The surface we are looking at is a short helix and a neighboring strand, together with the loops at either end of that strand. It belongs to a putative pterin-4-alpha-carbinolamine dehydratase from Aeromonas salmonicida, and it is covered by a minibinder of 93 residues.

Here is the target: MSELASQQCEACRADAPKVSEQELSELMHLIPDWQPLVVKGELQLRREFTFRNFKEALAFTNRLGELAEAEFHHPAILTEWGKVTVSWWTHKIGGLHRNDFIMAARTDQLLSDPLHK

And here is the starting binder: SKEREERVREDAAQVKVTAIKIAGRAPPKVAAKMREIYAVVVELQANIDTGRARGLIEESLGKIREGLGIARDPDIRRLLRMMEANMERVRAN

Modelled complex:
Amino acid sequence: MSELASQQCEACRADAPKVSEQELSELMHLIPDWQPLVVKGELQLRREFTFRNFKEALAFTNRLGELAEAEFHHPAILTEWGKVTVSWWTHKIGGLHRNDFIMAARTDQLLSDPLHK
Amino acid sequence: SKEREERVREDAAQVKVTAIKIAGRAPPKVAAKMREIYAVVVELQANIDTGRARGLIEESLGKIREGLGIARDPDIRRLLRMMEANMERVRAN
Repeated sequence: MSELASQQCEACRADAPKVSEQELSELMHLIPDWQPLVVKGELQLRREFTFRNFKEALAFTNRLGELAEAEFHHPAILTEWGKVTVSWWTHKIGGLHRNDFIMAARTDQLLSDPLHK
Repeated sequence: SKEREERVREDAAQVKVTAIKIAGRAPPKVAAKMREIYAVVVELQANIDTGRARGLIEESLGKIREGLGIARDPDIRRLLRMMEANMERVRAN
């Protein structure tokens, strides 16, 4: 089980600092399947998830959406036939907060545990 | 154009953050190479509009390719090829 996924998200103020380069290096160890990407000057975490068909991709999308609502922190989700692309970042700071890494780790856990709780 | 300049800056920044990711998990020789690449790209970003840019681009590509010669992990090699592609786009523009 991921240590990150068990951690509690923290409130993020608009003036909160982005994760430092040292923090980025350390946190990326814990979510090795995620890629740090620069999009329009802002750092995001992105992972592509593959599925057999659109039905399974949509089911994953809906589970991710429920997770995001429960935590009141929301990703970008692109759902295609057999693929879901997920991007996490903190809009109000224009980059990455520790919460984004927590949510990425929790997103990974959806693959191994169909959540009906 | 403005879009092309934005893409060039994004590609350079992308190489930098990918190097950080690799350095955090790679064996020491590969991690050291990533730090070298990082340093060259930082200098490139500061000099992107100067006559030094071409030399820094070529230096970064050379170090990325040295990393490909050292790295054995398939996932690390894939990330290095992505870094190479990013820097090739910088060079082309």

All structures and binding effects come from a computer model, and none has been measured.

The binder lays its first helix across this surface. Its Glu10, Ala13, Gln14 and Val17 follow the target's strand and the loop beyond, Ile20 and Gly24 meet the target's helix, and Lys21 reaches between helix and strand. From the binder's second helix, Tyr38 hydrogen-bonds to target Glu21. We compare each mutant with the best design so far, which we call the template.

We begin with K21Y, and predicted binding is essentially unchanged. Like the lysine, the tyrosine rests on target Met28 and Pro36 and hydrogen-bonds to the Pro32 backbone, but the bonds to Trp34 and Gln35 disappear. Binder Arg25 picks up target Met28 and His29, which may compensate.

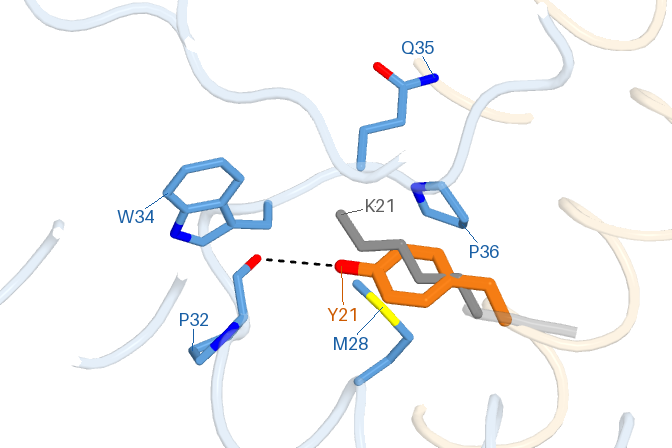
K21Y beside target Met28, Pro32 and Pro36, with the old side chain in gray, the new one in orange and target residues in blue. Throughout, dashed lines are the polar contacts of just the one model drawn; the description keeps to bonds found in a majority of the models.

With V17W/G24S, predicted affinity decreases. In the template, binder Val17 nestles against target Pro36, Val38 and Leu43, and the backbone of binder Gly24 bonds to target His29. The mutant cannot be placed reliably, so crowding by either larger side chain is only a guess.

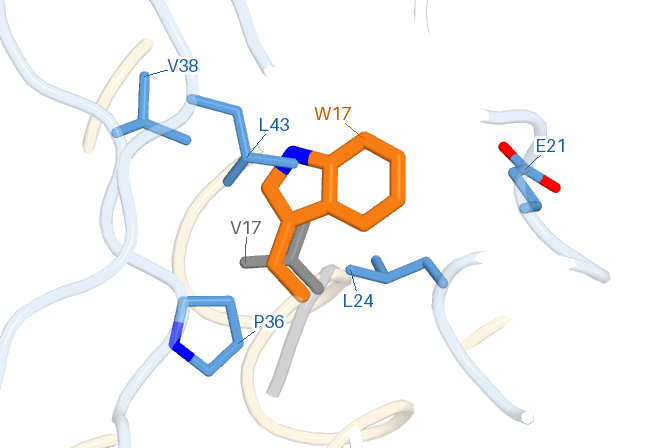
V17W among target Leu24, Pro36, Val38 and Leu43.

E10F/K21F leaves predicted binding about where it was. Binder Phe10 trades a hydrogen bond to the target's Lys40 backbone for packing against Lys40 and Gly41. Binder Phe21 keeps the contacts with target Met28 and Pro36 but none of the lysine's hydrogen bonds, while binder Arg25 now bonds to target Pro32. Gains and losses seem to cancel.

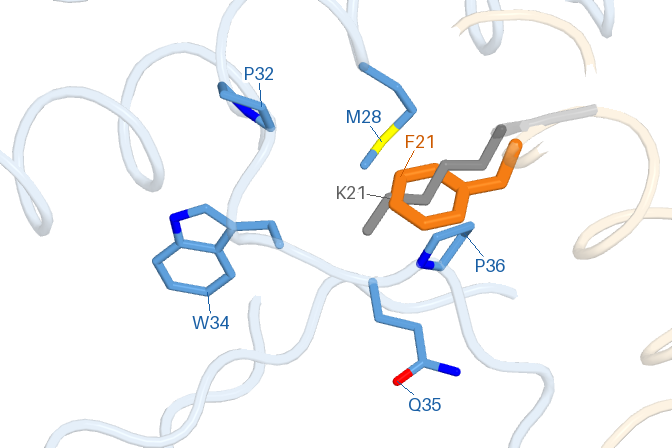
K21F with target Met28, Pro32 and Pro36.

E6Y/T18S is predicted to impair binding severely. Binder Glu6 and Thr18 only graze target Lys40 and Gln35, respectively, and the mutant has no trustworthy bound structure. Such faint starting contacts do not explain so large an effect.

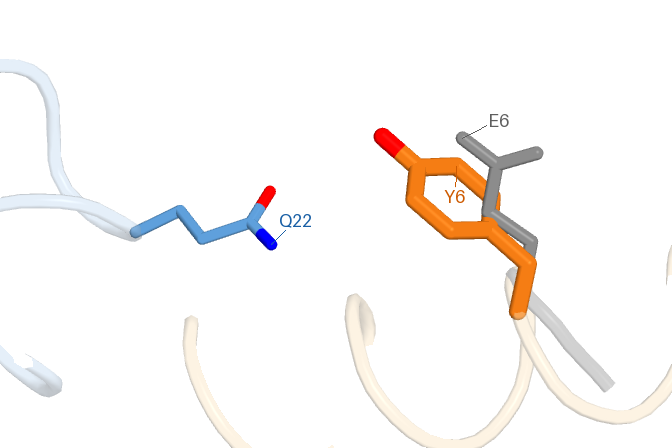
E6Y near target Gln22, with the old binder laid onto the new pose.

Now take Q14N: predicted affinity increases greatly. The binder's glutamine hydrogen-bonds to the backbone of target Pro36 and Val38 and leans on Leu37. Asparagine, one methylene shorter, gives up the Pro36 bond, keeps the other contacts and adds packing against Val38. An amide is a natural partner for a strand's exposed backbone, and the shorter one probably fits the gap more snugly. This mutant becomes the template.

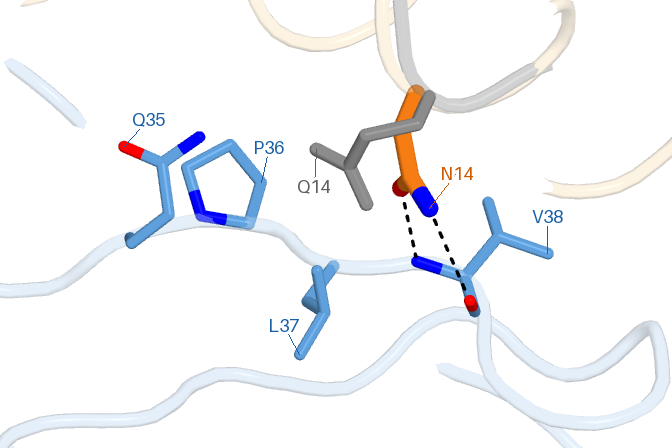
Q14N alongside target Pro36, Leu37 and Val38.

For K21L/G24Y, predicted binding is much weaker. Binder Leu21 still touches target Met28 and Pro36 but cannot make the lysine's hydrogen bonds. Binder Tyr24 lies against target Gln22 and Ser25, and the glycine's backbone bonds to Ser25 and His29 are gone, as is a salt bridge from binder Lys16 to target Glu21. Perhaps the ring holds the helices apart, although we cannot separate the two mutations.

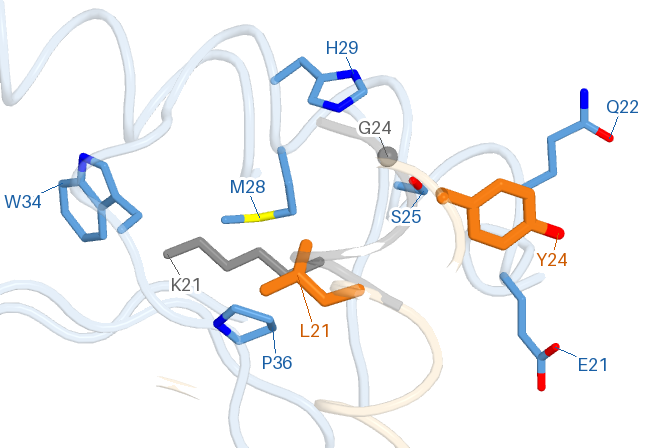
K21L/G24Y with target Gln22, Ser25, Met28, His29 and Pro36.

V17F/K21M is computed to be roughly neutral. Binder Phe17 reaches beyond target Pro36 and Leu43 to Glu21, Leu24 and Val38, while binder Met21 lies along target Trp34, Gln35 and Pro36 without hydrogen bonds. Binder Ala13, Thr18 and Ile20 give up contacts, possibly offsetting the ring's wider reach.

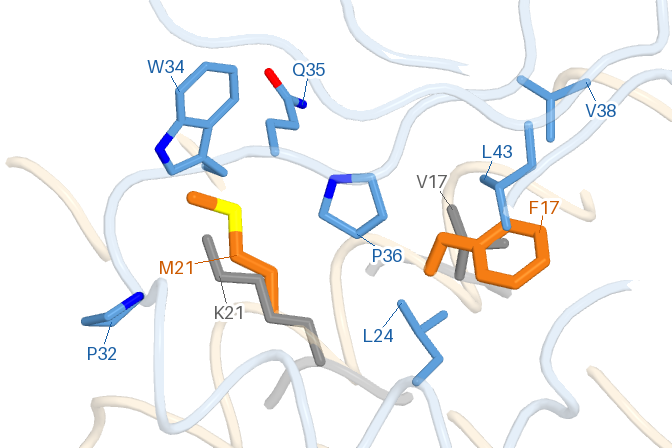
V17F/K21M with target Leu24, Trp34, Pro36, Val38 and Leu43.

E10D/V42K is predicted to improve binding. Where the glutamate bonds only to the target's Lys40 backbone, aspartate also bonds to that of Gly41 and sits against Val38, Val39 and Lys40. Binder position 42 has no consistent target contact before or after. The short carboxylate's fit to the loop is the likelier explanation, but neither mutation is tested alone. Both enter the template.

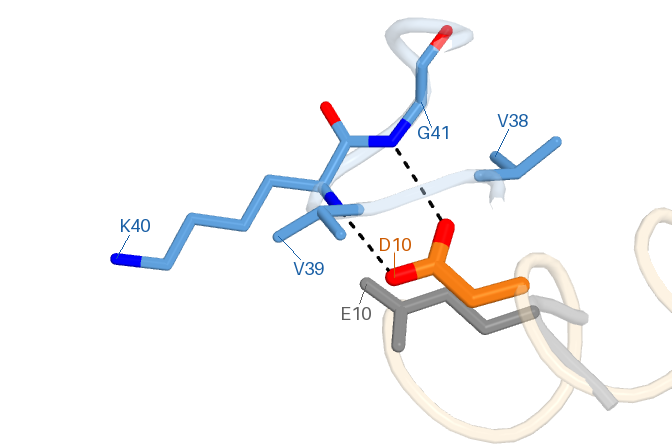
E10D beside target Val38, Val39, Lys40 and Gly41.

With E6Q, predicted affinity holds steady. Either side chain rests against target Lys40, which suggests that a negative charge here matters little, even next to a lysine.

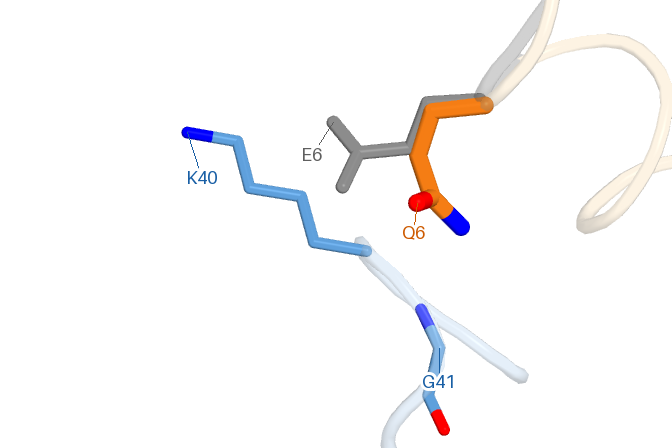
E6Q near target Lys40 and Gly41.

K21G/Y38H makes little difference to predicted binding. Glycine removes nearly everything binder Lys21 does at the interface, while binder His38 preserves the hydrogen bond to target Glu21. Binder Lys42 gains a salt bridge to that glutamate and may compensate. Even so, binder Lys21 looks less important than its contacts would suggest.

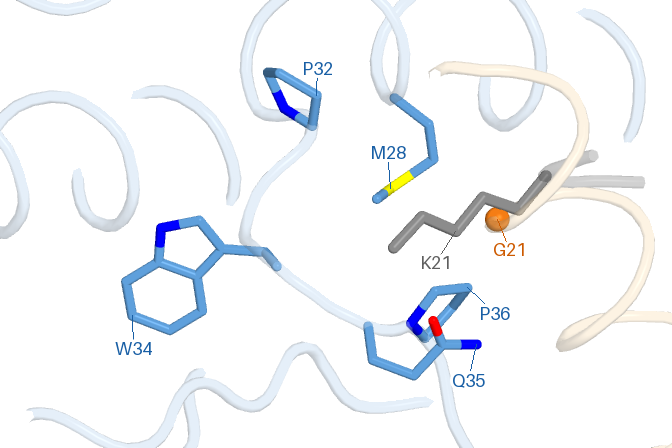
K21G opposite target Met28, Gln35 and Pro36.

What about Y38N? Predicted binding is again about the same. The asparagine makes no lasting contact with the target, so the tyrosine's packing and hydrogen bond with target Glu21 appear dispensable. We keep the template.

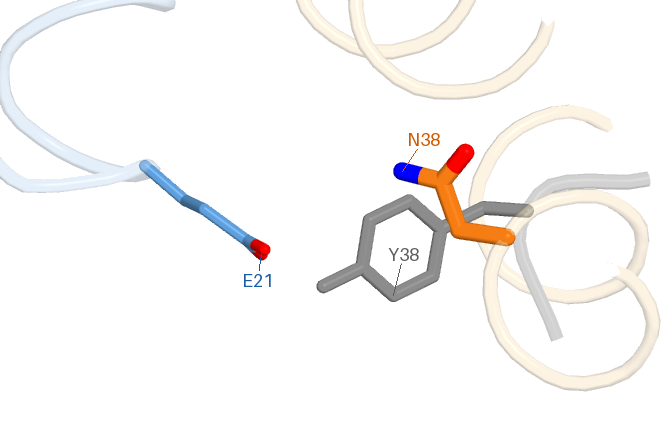
Y38N and target Glu21.

A13I/Y38H is computed to be unfavorable. Binder Ile13 touches target Val38 as the alanine does, and binder His38 still engages target Glu21, but binder Glu6, Asp10 and Val17 lose packing along the target's strand and loop. Since the histidine is tolerated in another pairing, we may suspect that the branched isoleucine acts as a wedge.

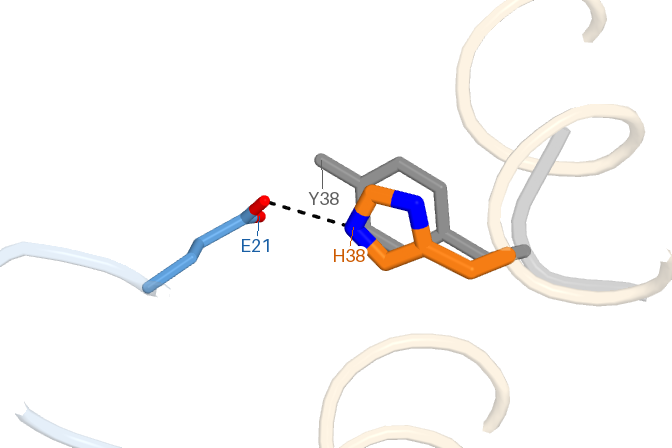
Y38H next to target Glu21.

In N14W/I20N, predicted binding is sharply reduced. The pair removes the binder's amide from beside target Leu37 and Val38, and puts a polar group where binder Ile20 lies on target Glu21, Leu24 and Ser25. Either could be costly, and the model offers no dependable arrangement to inspect.

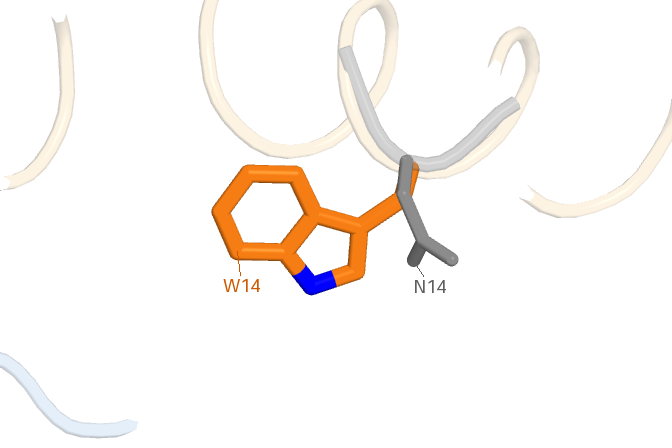
N14W, with the old binder laid onto the new pose and no target residue close enough to draw.

With N14V/M82Y, predicted affinity decreases steeply. Valine has no amide to bond to the target's Val38 backbone and touches Pro36 instead. On the binder's fourth helix, residue 82 leaves target Gln35 for Leu37, and its tyrosine takes over the bond to Val38. The binder shifts, and its Asp10 loses packing on target Val38 and Val39. Supplying that bond from elsewhere is apparently no substitute.

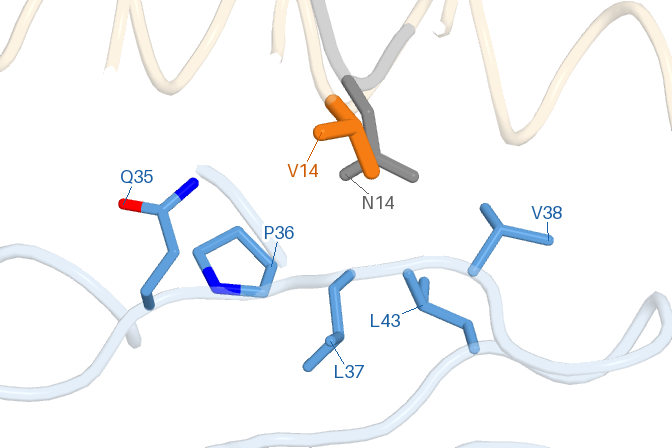
N14V near target Pro36, Leu37 and Val38, with the old binder laid onto the new pose.

D10F/R25A is computed to be strongly unfavorable, and no convincing complex emerges. Binder Arg25 only brushes target His29 and Pro32, so losing the aspartate's bonds to target Lys40 and Gly41 is the natural suspect. Remember, though, that the starting design tolerates Phe10 in E10F/K21F, so the template or the partner mutation may matter.

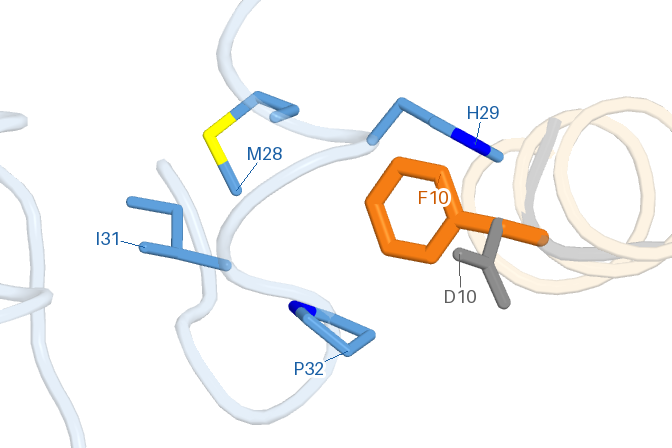
The D10F mutant, with the old binder laid onto the new pose and target Met28, His29, Ile31 and Pro32 drawn.

For K21V/M82L, predicted binding is effectively unchanged. Binder Val21 retains only the packing against target Pro36, and binder Leu82 hardly reaches target Gln35, which the methionine contacts. Once more, the lysine's hydrogen bonds seem optional.

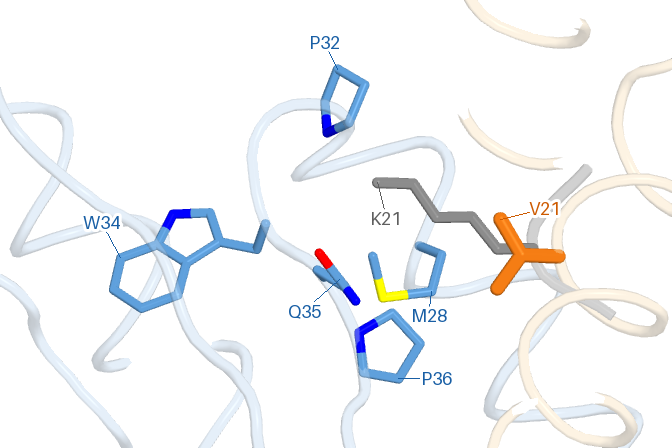
K21V facing target Met28, Gln35 and Pro36.

With R25M/Y38V, predicted binding is stronger. Binder Met25 settles on target Pro32, which the arginine only skims, and a flexible nonpolar chain plausibly suits the proline ring. The new valine all but lets go of target Glu21, while binder Val17, Ile20 and Gly24 gain contacts with Leu24 or Ser25 on the target's helix. We cannot divide the credit, and both mutations join the template.

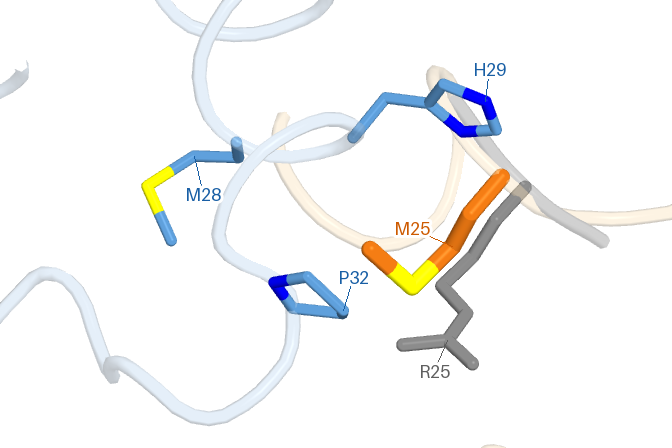
R25M beside target Met28, His29 and Pro32.

K21W is predicted to impair binding. Tryptophan covers target Met28, Gln35 and Pro36 without the lysine's hydrogen bonds, but other mutants shed those at no apparent cost. More telling, perhaps, is that binder Asp10 and Asn14 lose packing along the target's strand, as though the large indole disturbs the seating of the helix.

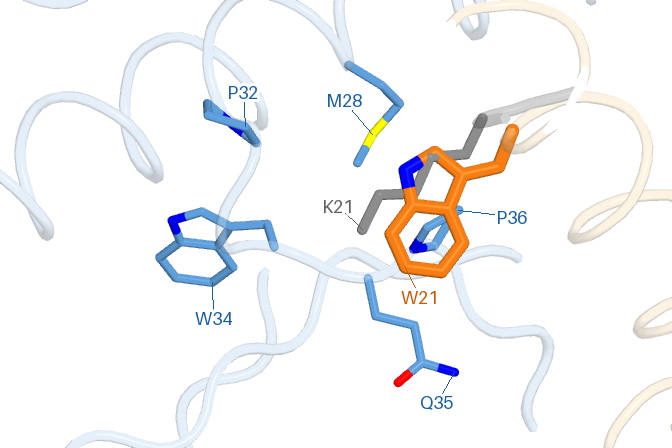
K21W against target Met28, Gln35 and Pro36.

Our best design therefore carries E10D/Q14N/R25M/Y38V/V42K. Its interface is modelled with confidence, and its predicted binding is far stronger than that of the starting binder.

Here is its sequence: SKEREERVRDDAANVKVTAIKIAGMAPPKVAAKMREIVAVVKELQANIDTGRARGLIEESLGKIREGLGIARDPDIRRLLRMMEANMERVRAN

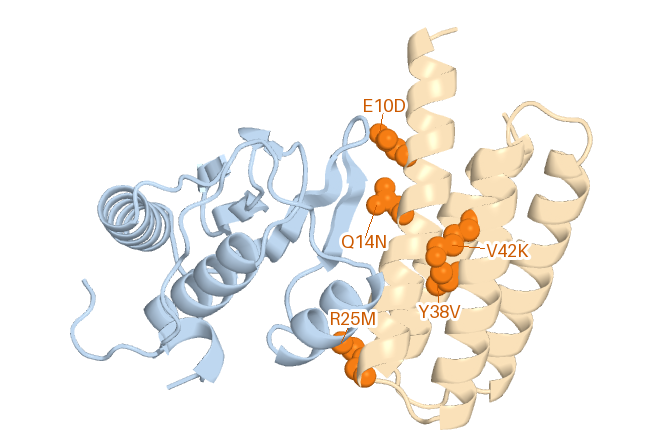
The whole final complex, with the target in pale blue, the binder in pale orange and the side chains that differ from the start as orange spheres.

So what does this target want? The predictions favor a helix that offers short polar side chains to the target's backbone: Asn14 to the strand and Asp10 to the following loop. The evidence is cleanest for Asn14, which is tested alone. They also favor nonpolar packing by binder Val17, Ile20 and probably Met25, and seem to prefer small residues at binder positions 13 and 24. Binder Lys21 and the original Tyr38 look replaceable, and in the final model target Glu21 forms salt bridges with binder Lys16 and Lys42.

The predictions argue against tryptophan at binder position 21. From paired mutations, and so less firmly, they also argue against hydrophobic residues at 14, tryptophan at 17, a polar residue at 20, extra bulk at 13 or 24, and the combinations E6Y/T18S and D10F/R25A. On this surface, they favor side chains that let the binder's helix lie close.